# Shaping a minibinder against a Bacteroidota toxin

Our target is a toxin from Bacteroidota, or possibly one domain of it.

Target sequence: MVSYKFTKEAILDLSEIWNYTIETWSEKQADKYYGLIINECNLLAKSPELGRSYFEVYPGLFGQKIAKHIIFYRRLDHSTIEIARILHEIRDLNNELNPTKQ

We begin with this 92-residue minibinder: QDKEDDRPRFVRIEFDKDPFGRRLILAFLLYARDLGDTTIYIESTDNGYDIYFPYEAFIELLKDLKREAKEDKEDKQLLRELIKALKKFKKR

Here is the predicted structure of the unmutated complex.
């Protein structure tokens, strides 16, 4: 059985996505978008090889695009991944992927 | 020897795949984040999701709910905060 966890930063990212979508879109659209993100996290936990390498940003970092965001994650062991960040592909990459991100 | 005696204990909380269950995941994540170095593991199942919430953090949640239950009209303030977090998914 495979599992995943979120960093504290990724939890905040997810909360900000929810707040933005619920304020900007309908509740139905916000639910659908949140569900897409969670389902992709589930898929990545089962198939972590699906993401692209972002090793140039941080060693061992992978990223998977879903809609307008990229789910950044690392493998912790054979059965667990850690979701490091969930960043908007255009707006957030200039500011949020800094070298001090663990 | 193995580490069963000093292993972190977890409470397993089951959620359905429906949108309400998914929103509860975020509410628990936010609560755990506010507690500090608390980690939740999420496991997808055929029927939904299992969340493994650390036992010590769950005990803190219960203590917070018990404390609030002894207060006046706010006897379930922590539960209300969890519900408020969930309502962020329904309306703002």
């Amino acid at each position: 059985m495979v599992s995943y966890k979120f960093t504290k930063e990724a939890i905040l990212d997810l909360s900000e996505i929810w707040n933005y979508t619920i304020e900007t879109w309908s509740e139905k659209q916000a639910d659908k978008y949140y569900g897409l993100i969670i389902n992709e996290c589930n898929l990545l936990a089962k198939s972590p090889e699906l993401g692209r390498s972002y090793f140039e940003v941080y060693p061992g970092l992978f990223g998977q695009k879903i809609a307008k965001h990229i789910i950044f994650y690392r493998r912790l062991d054979h059965s667990t991944i850690e979701i490091a960040r969930i960043l908007h592909e255009i707006r957030d990459l200039n500011n949020e992927l800094n070298p001090t991100k663990q | 020897q193995d580490k069963e005696d000093d292993r972190p204990r977890f409470v397993r909380i089951e959620f359905d795949k429906d949108p309400f269950g998914r929103r509860l995941i975020l509410a628990f994540l936010l609560y755990a984040r506010d507690l500090g170095d608390t980690t939740i593991y999420i496991e997808s199942t055929d029927n939904g999701y299992d969340i493994y919430f650390p036992y010590e953090a769950f005990i803190e949640l219960l203590k917070d709910l018990k404390r609030e239950a002894k207060e006046d009209k706010e006897d379930k303030q922590l539960l209300r905060e969890l519900i408020k977090a969930l309502k962020k998914f329904k309306k703002r």

The site has two parts. The target's helices offer a largely hydrophobic surface, including I11, L14, W18, Y34 and I38, bordered by acidic E27 and D31. Alongside runs a target strand, S3 to F6. The binder lays its first helix against the former and its second strand against the latter.

All structures and outcomes here are computed rather than measured, with binding changes reflecting how a structure prediction model rates each variant's interface.

## 1. Position 43

We swap E to G at position 43, in the binder's second strand, where glutamate only grazes target M1, V2 and S3. The swap is expected to enhance affinity, and it enters the running best. Glycine still brushes target V2 and S3, so the contacts offer little explanation.

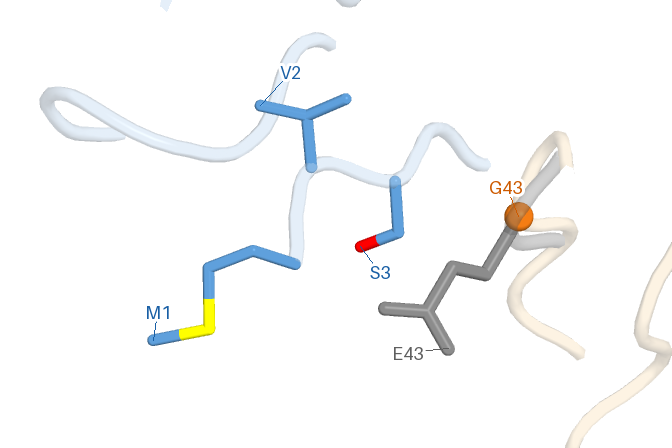
E to G at position 43 beside target M1, V2 and S3, with the old residue gray, the new orange and the target blue. These views use one predicted model apiece and draw its polar contacts as dashes; the discussion ignores those that don't recur across predictions.

## 2. Position 42

Next door, we swap I to R at position 42. Isoleucine rests against target Y4 and F6, and its backbone hydrogen bonds to that of Y4. This is predicted to destabilize the complex greatly, and no reliable pose emerges. A long, charged side chain probably suits that aromatic patch poorly.

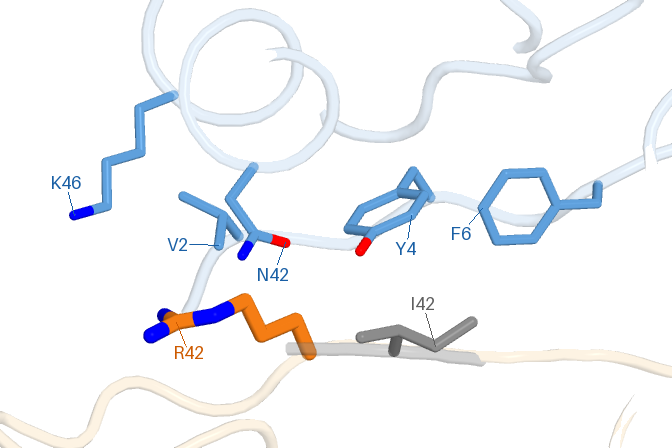
I to R at position 42, near target Y4, F6 and N42.

## 3. Positions 23, 30 and 33

Now the binder's helix: R to Y at position 23, L to H at position 30, and R to E at position 33. R23 touches target W18 and forms salt bridges with E27 and D31. L30 meets target I11, and R33 meets I11 and L12.

The variant underperforms badly in silico and cannot be placed with confidence. Lost charge pairing or poorer hydrophobic packing could be responsible, but we cannot separate them.

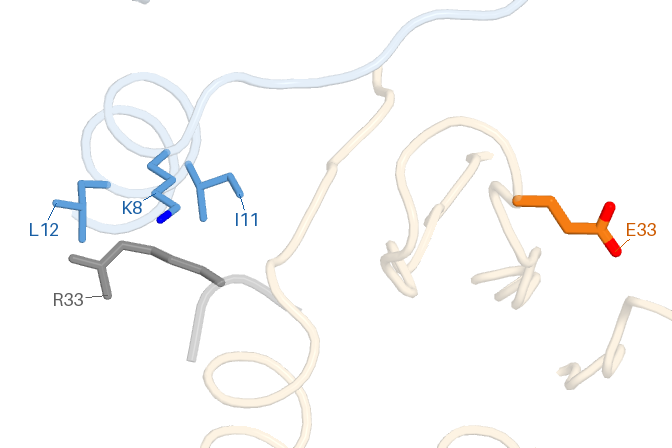
R to E at position 33, overlaid on the earlier pose, with target K8, I11 and L12.

## 4. Position 41

Consider Y to S at position 41, a strand residue lying against target K5 and T80. Predicted binding is sharply diminished, and the pose becomes uncertain. Serine keeps a hydroxyl, which suggests that what matters is the ring, a broad surface for the lysine's carbon chain.

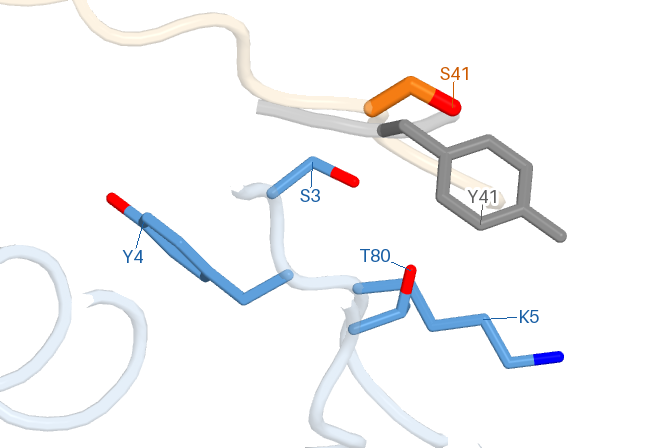
Y to S at position 41, overlaid on the earlier pose, with target K5 and T80.

## 5. Position 22

Back on the helix, we swap R to I at position 22. Arginine contacts target Y34 and G35, with a backbone hydrogen bond to Y34. The result is inferior by the score. Isoleucine keeps those contacts and adds target I38, so the contacts don't account for the decline.

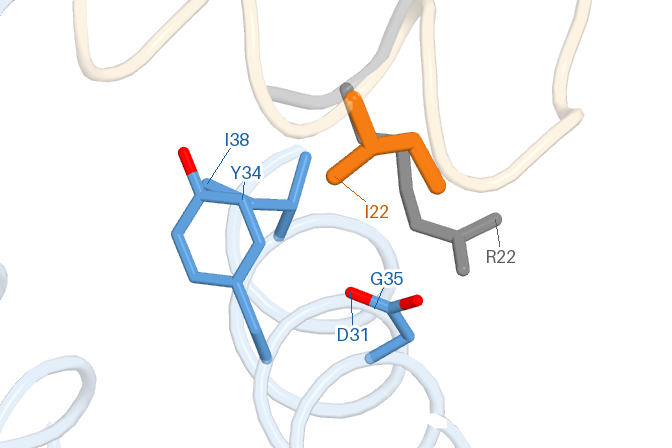
R to I at position 22, facing target Y34, G35 and I38.

## 6. Positions 29, 30, 39 and 41

Here we combine L to A at position 29, L to I at position 30, T to I at position 39, and Y to V at position 41. Both helix leucines touch target I11, and L29 also reaches F6. Loop residue T39 meets target K5, while Y41 covers K5 and T80.

The set is expected to reduce affinity severely, and it yields no dependable pose. Shrinking binder L29 and Y41 plausibly costs packing, though no swap is isolated.

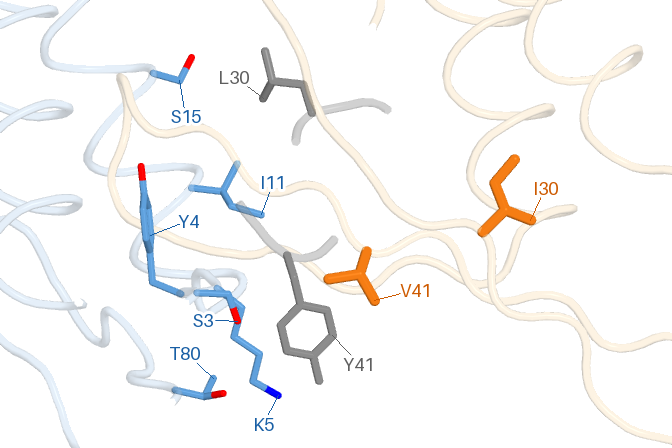
Y to V at position 41 and L to I at position 30, overlaid on the earlier pose, with target K5, I11 and T80.

## 7. Position 42

What about I to A at position 42, the strand residue against target Y4 and F6? It proves far inferior by the score, with no trustworthy placement. Alanine could still make the backbone hydrogen bond, so side-chain bulk seems necessary too.

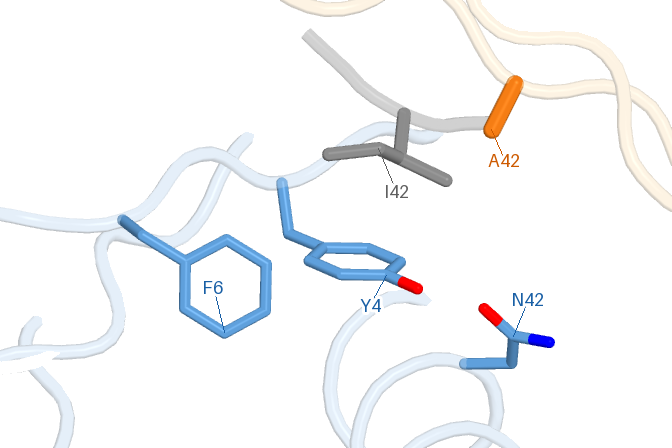
I to A at position 42, overlaid on the earlier pose, with target Y4, F6 and N42.

## 8. Position 40

In the loop before that strand, we swap I to V at position 40, which only skims target Y4 and K5. The variant outperforms the running best in silico and replaces it. Valine's contact is just as faint, but binder T38 now meets target K8, while binder T39 leaves target K5. A small loop adjustment may be the reason.

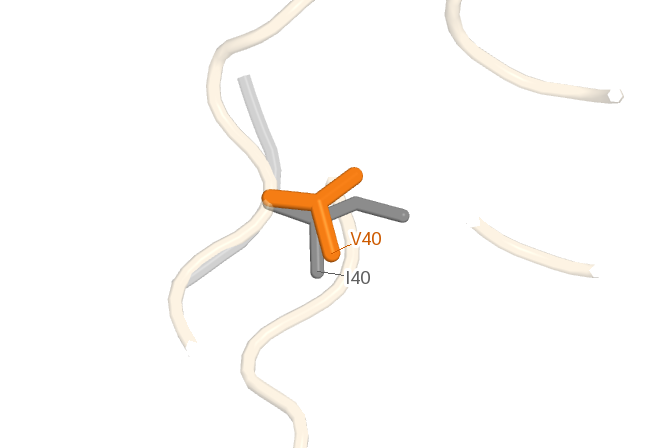
I to V at position 40, with no target residue near enough to draw.

## 9. Positions 19, 39 and 48

Next come P to R at position 19, T to D at position 39, and G to T at position 48. The loop proline touches target D31. Neither T39, in a loop, nor G48, in the binder's third strand, has a lasting target contact.

Together the swaps are predicted to stabilize the complex, and we carry all three forward. Binder R19 forms a salt bridge with target D31, and binder D39 with target K5, while T48 stays unengaged. Complementary charges likely help, though the credit belongs to the set.

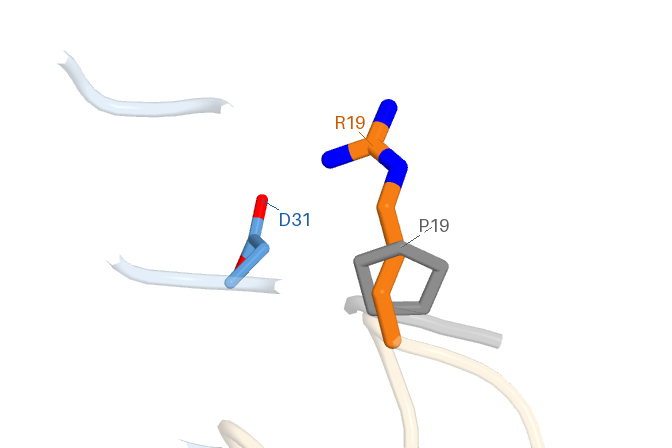
P to R at position 19, beside target D31.

## 10. Position 42

Now we swap I to L at position 42, exchanging one isomer for another against target Y4 and F6. This is expected to reduce affinity. Leucine retains the packing and backbone bond, but contacts shift elsewhere: binder R19 and R23 lose their salt bridges to target D31, while binder R22 gains one. Perhaps isoleucine's branching near the backbone, which suits strands, seats the binder better.

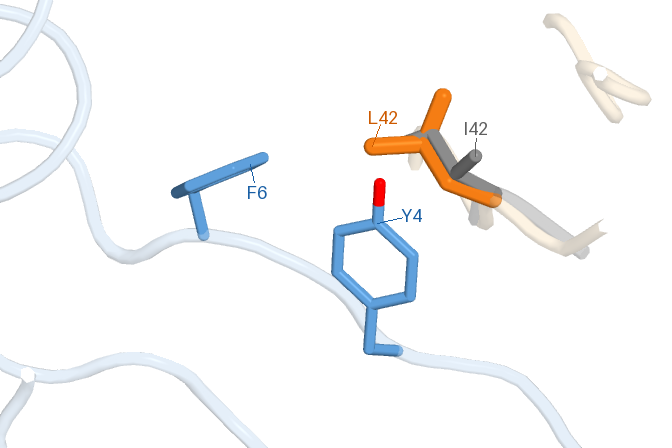
I to L at position 42, against target Y4 and F6.

## 11. Positions 19, 29, 30 and 40

This trial joins R to N at position 19, L to I at position 29, L to A at position 30, and V to Y at position 40. R19 pairs with target D31, and the leucines together cover target F6, I11 and S15. V40 lightly brushes target Y4 and K5.

By the score, the combination is far inferior, and its pose is unresolved. Thinner helix packing and a lost salt bridge are both possible causes.

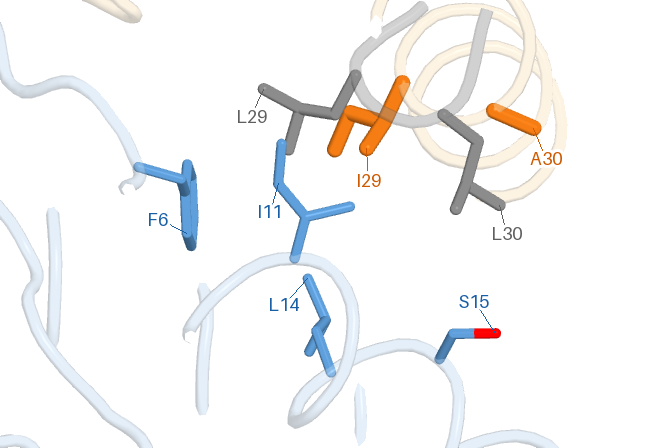
L to I at position 29 and L to A at position 30, near target F6, I11 and S15.

## 12. Position 41

Take Y to F at position 41, removing the hydroxyl from the ring that lies on target K5 and T80. Predicted binding is essentially unchanged, and the running best keeps tyrosine. Phenylalanine makes the same contacts. Set beside the serine result, this points to the ring as the useful part.

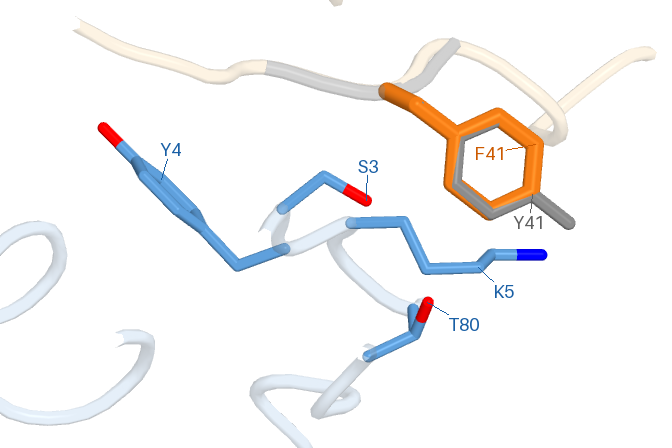
Y to F at position 41, beside target K5 and T80.

## 13. Positions 22, 26, 38 and 50

We combine R to I at position 22, L to N at position 26, T to D at position 38, and D to N at position 50. R22 touches target Y34, G35 and I38, while its helix neighbor L26 nestles among target L14, S15, W18 and Y34. T38 meets target K8, and D50, in the third strand, grazes target M1.

These swaps are predicted to diminish binding greatly. Binder N26 hydrogen bonds to target Y34 but loses its other partners, and binder L30 leaves target I11. A polar residue in that hydrophobic hollow is a likely cost, although the position 22 swap also underperforms alone.

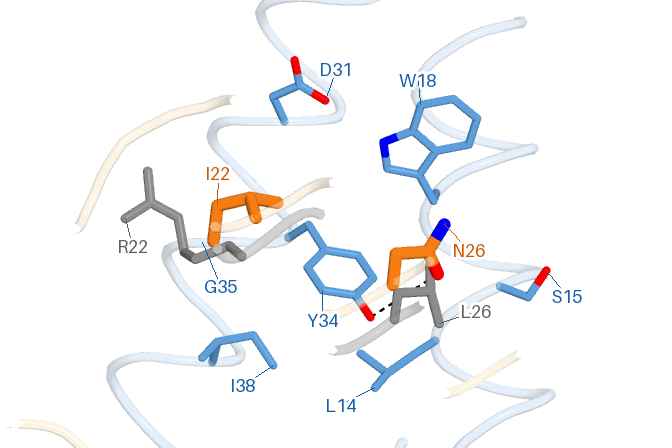
R to I at position 22 and L to N at position 26, among target L14, W18, Y34 and I38.

## 14. Positions 26, 41, 42 and 43

Here are L to S at position 26, Y to E at position 41, I to F at position 42, and G to H at position 43. L26 occupies the hollow we just saw. Along the strand, Y41 meets target K5 and T80, I42 meets target Y4 and F6, and G43 skims target V2 and S3.

In silico, the variant underperforms heavily, without a credible pose. Both halves of the interface are probably disturbed, so we cannot blame one swap.

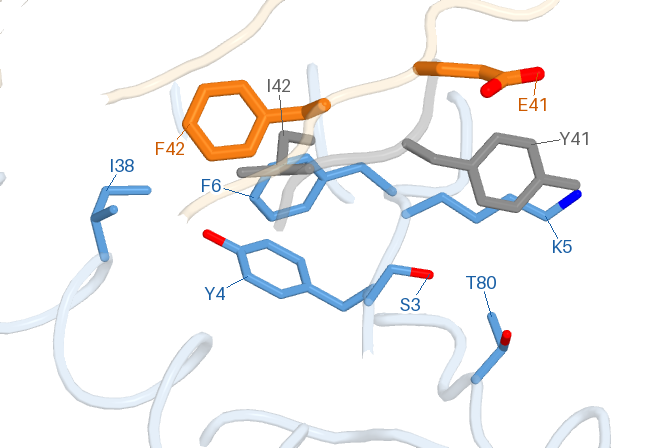
I to F at position 42 and Y to E at position 41, near target Y4, K5, F6 and T80.

## 15. Position 26

We swap L to R at position 26 alone, again amid target L14, S15, W18 and Y34. The complex is predicted to be strongly destabilized, and no convincing arrangement appears. Burying a charge there is probably costly, consistent with the other polar replacements.

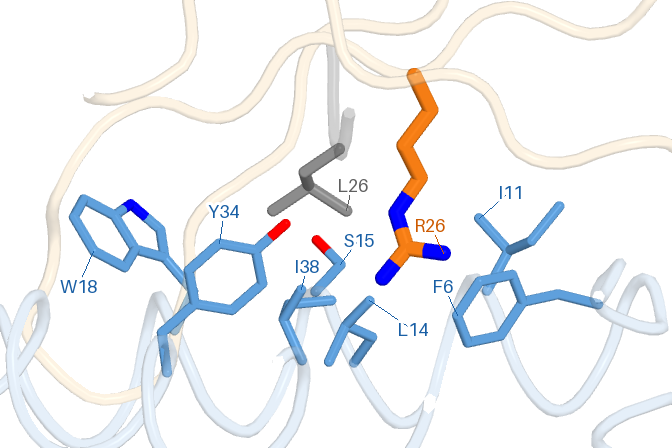
L to R at position 26, overlaid on the earlier pose, with target L14, S15, W18 and Y34.

## 16. Positions 1, 6, 7 and 44

We swap Q to M at position 1, D to K at position 6, R to F at position 7, and S to E at position 44. The first three are loop residues without persistent target contacts. S44, on the second strand, just reaches target N42 and K46.

The set is predicted to boost binding and joins the running best. Binder K6 hydrogen bonds to target S79 and T80, binder F7 brushes target S3, and binder E44 rests on target N42. Elsewhere, binder R22 gains a hydrogen bond to target N39, while binder R19 loses target D31. The wider polar rim may explain the gain, but no swap is tested alone.

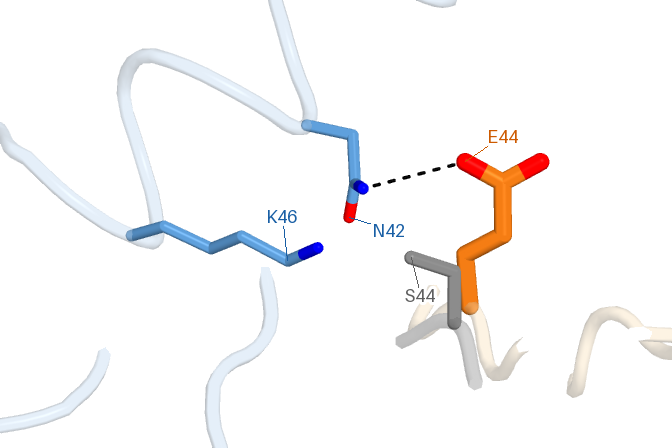
S to E at position 44, beside target N42 and K46.

## What this target wants

The design from trial 16 is the overall best, carrying the swaps from trials 1, 8, 9 and 16. It is far superior to the start by the score, with a confidently predicted interface.

Final sequence: MDKEDKFPRFVRIEFDKDRFGRRLILAFLLYARDLGDTDVYIGETDNTYDIYFPYEAFIELLKDLKREAKEDKEDKQLLRELIKALKKFKKR

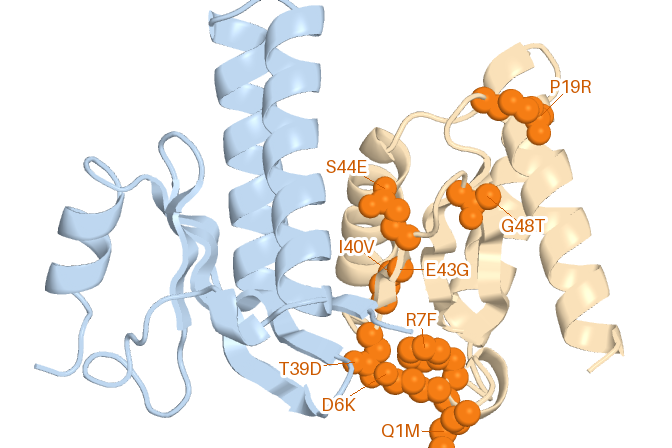
The final complex, with the target pale blue, the binder pale orange and side chains that differ from the start as orange spheres.

The predictions favor a hydrophobic center built on three binder positions: leucine at 26 against target W18 and Y34, an aromatic ring at 41 over target K5 and T80, and isoleucine at 42 against target Y4 and F6, with its backbone bond to Y4. They also prefer arginine to isoleucine at 22. Keeping binder R23 by the target's acidic pair, and binder L29 and L30 on target I11, looks favorable too, though that evidence comes from combined swaps.

Predicted gains come at the binder's edges: glycine at 43, valine at 40, and sets that add polar partners such as D39 and K6. The predictions favor refining that rim while avoiding charge at 26 or 42, a small side chain at 41 or 42, and even leucine in place of I42.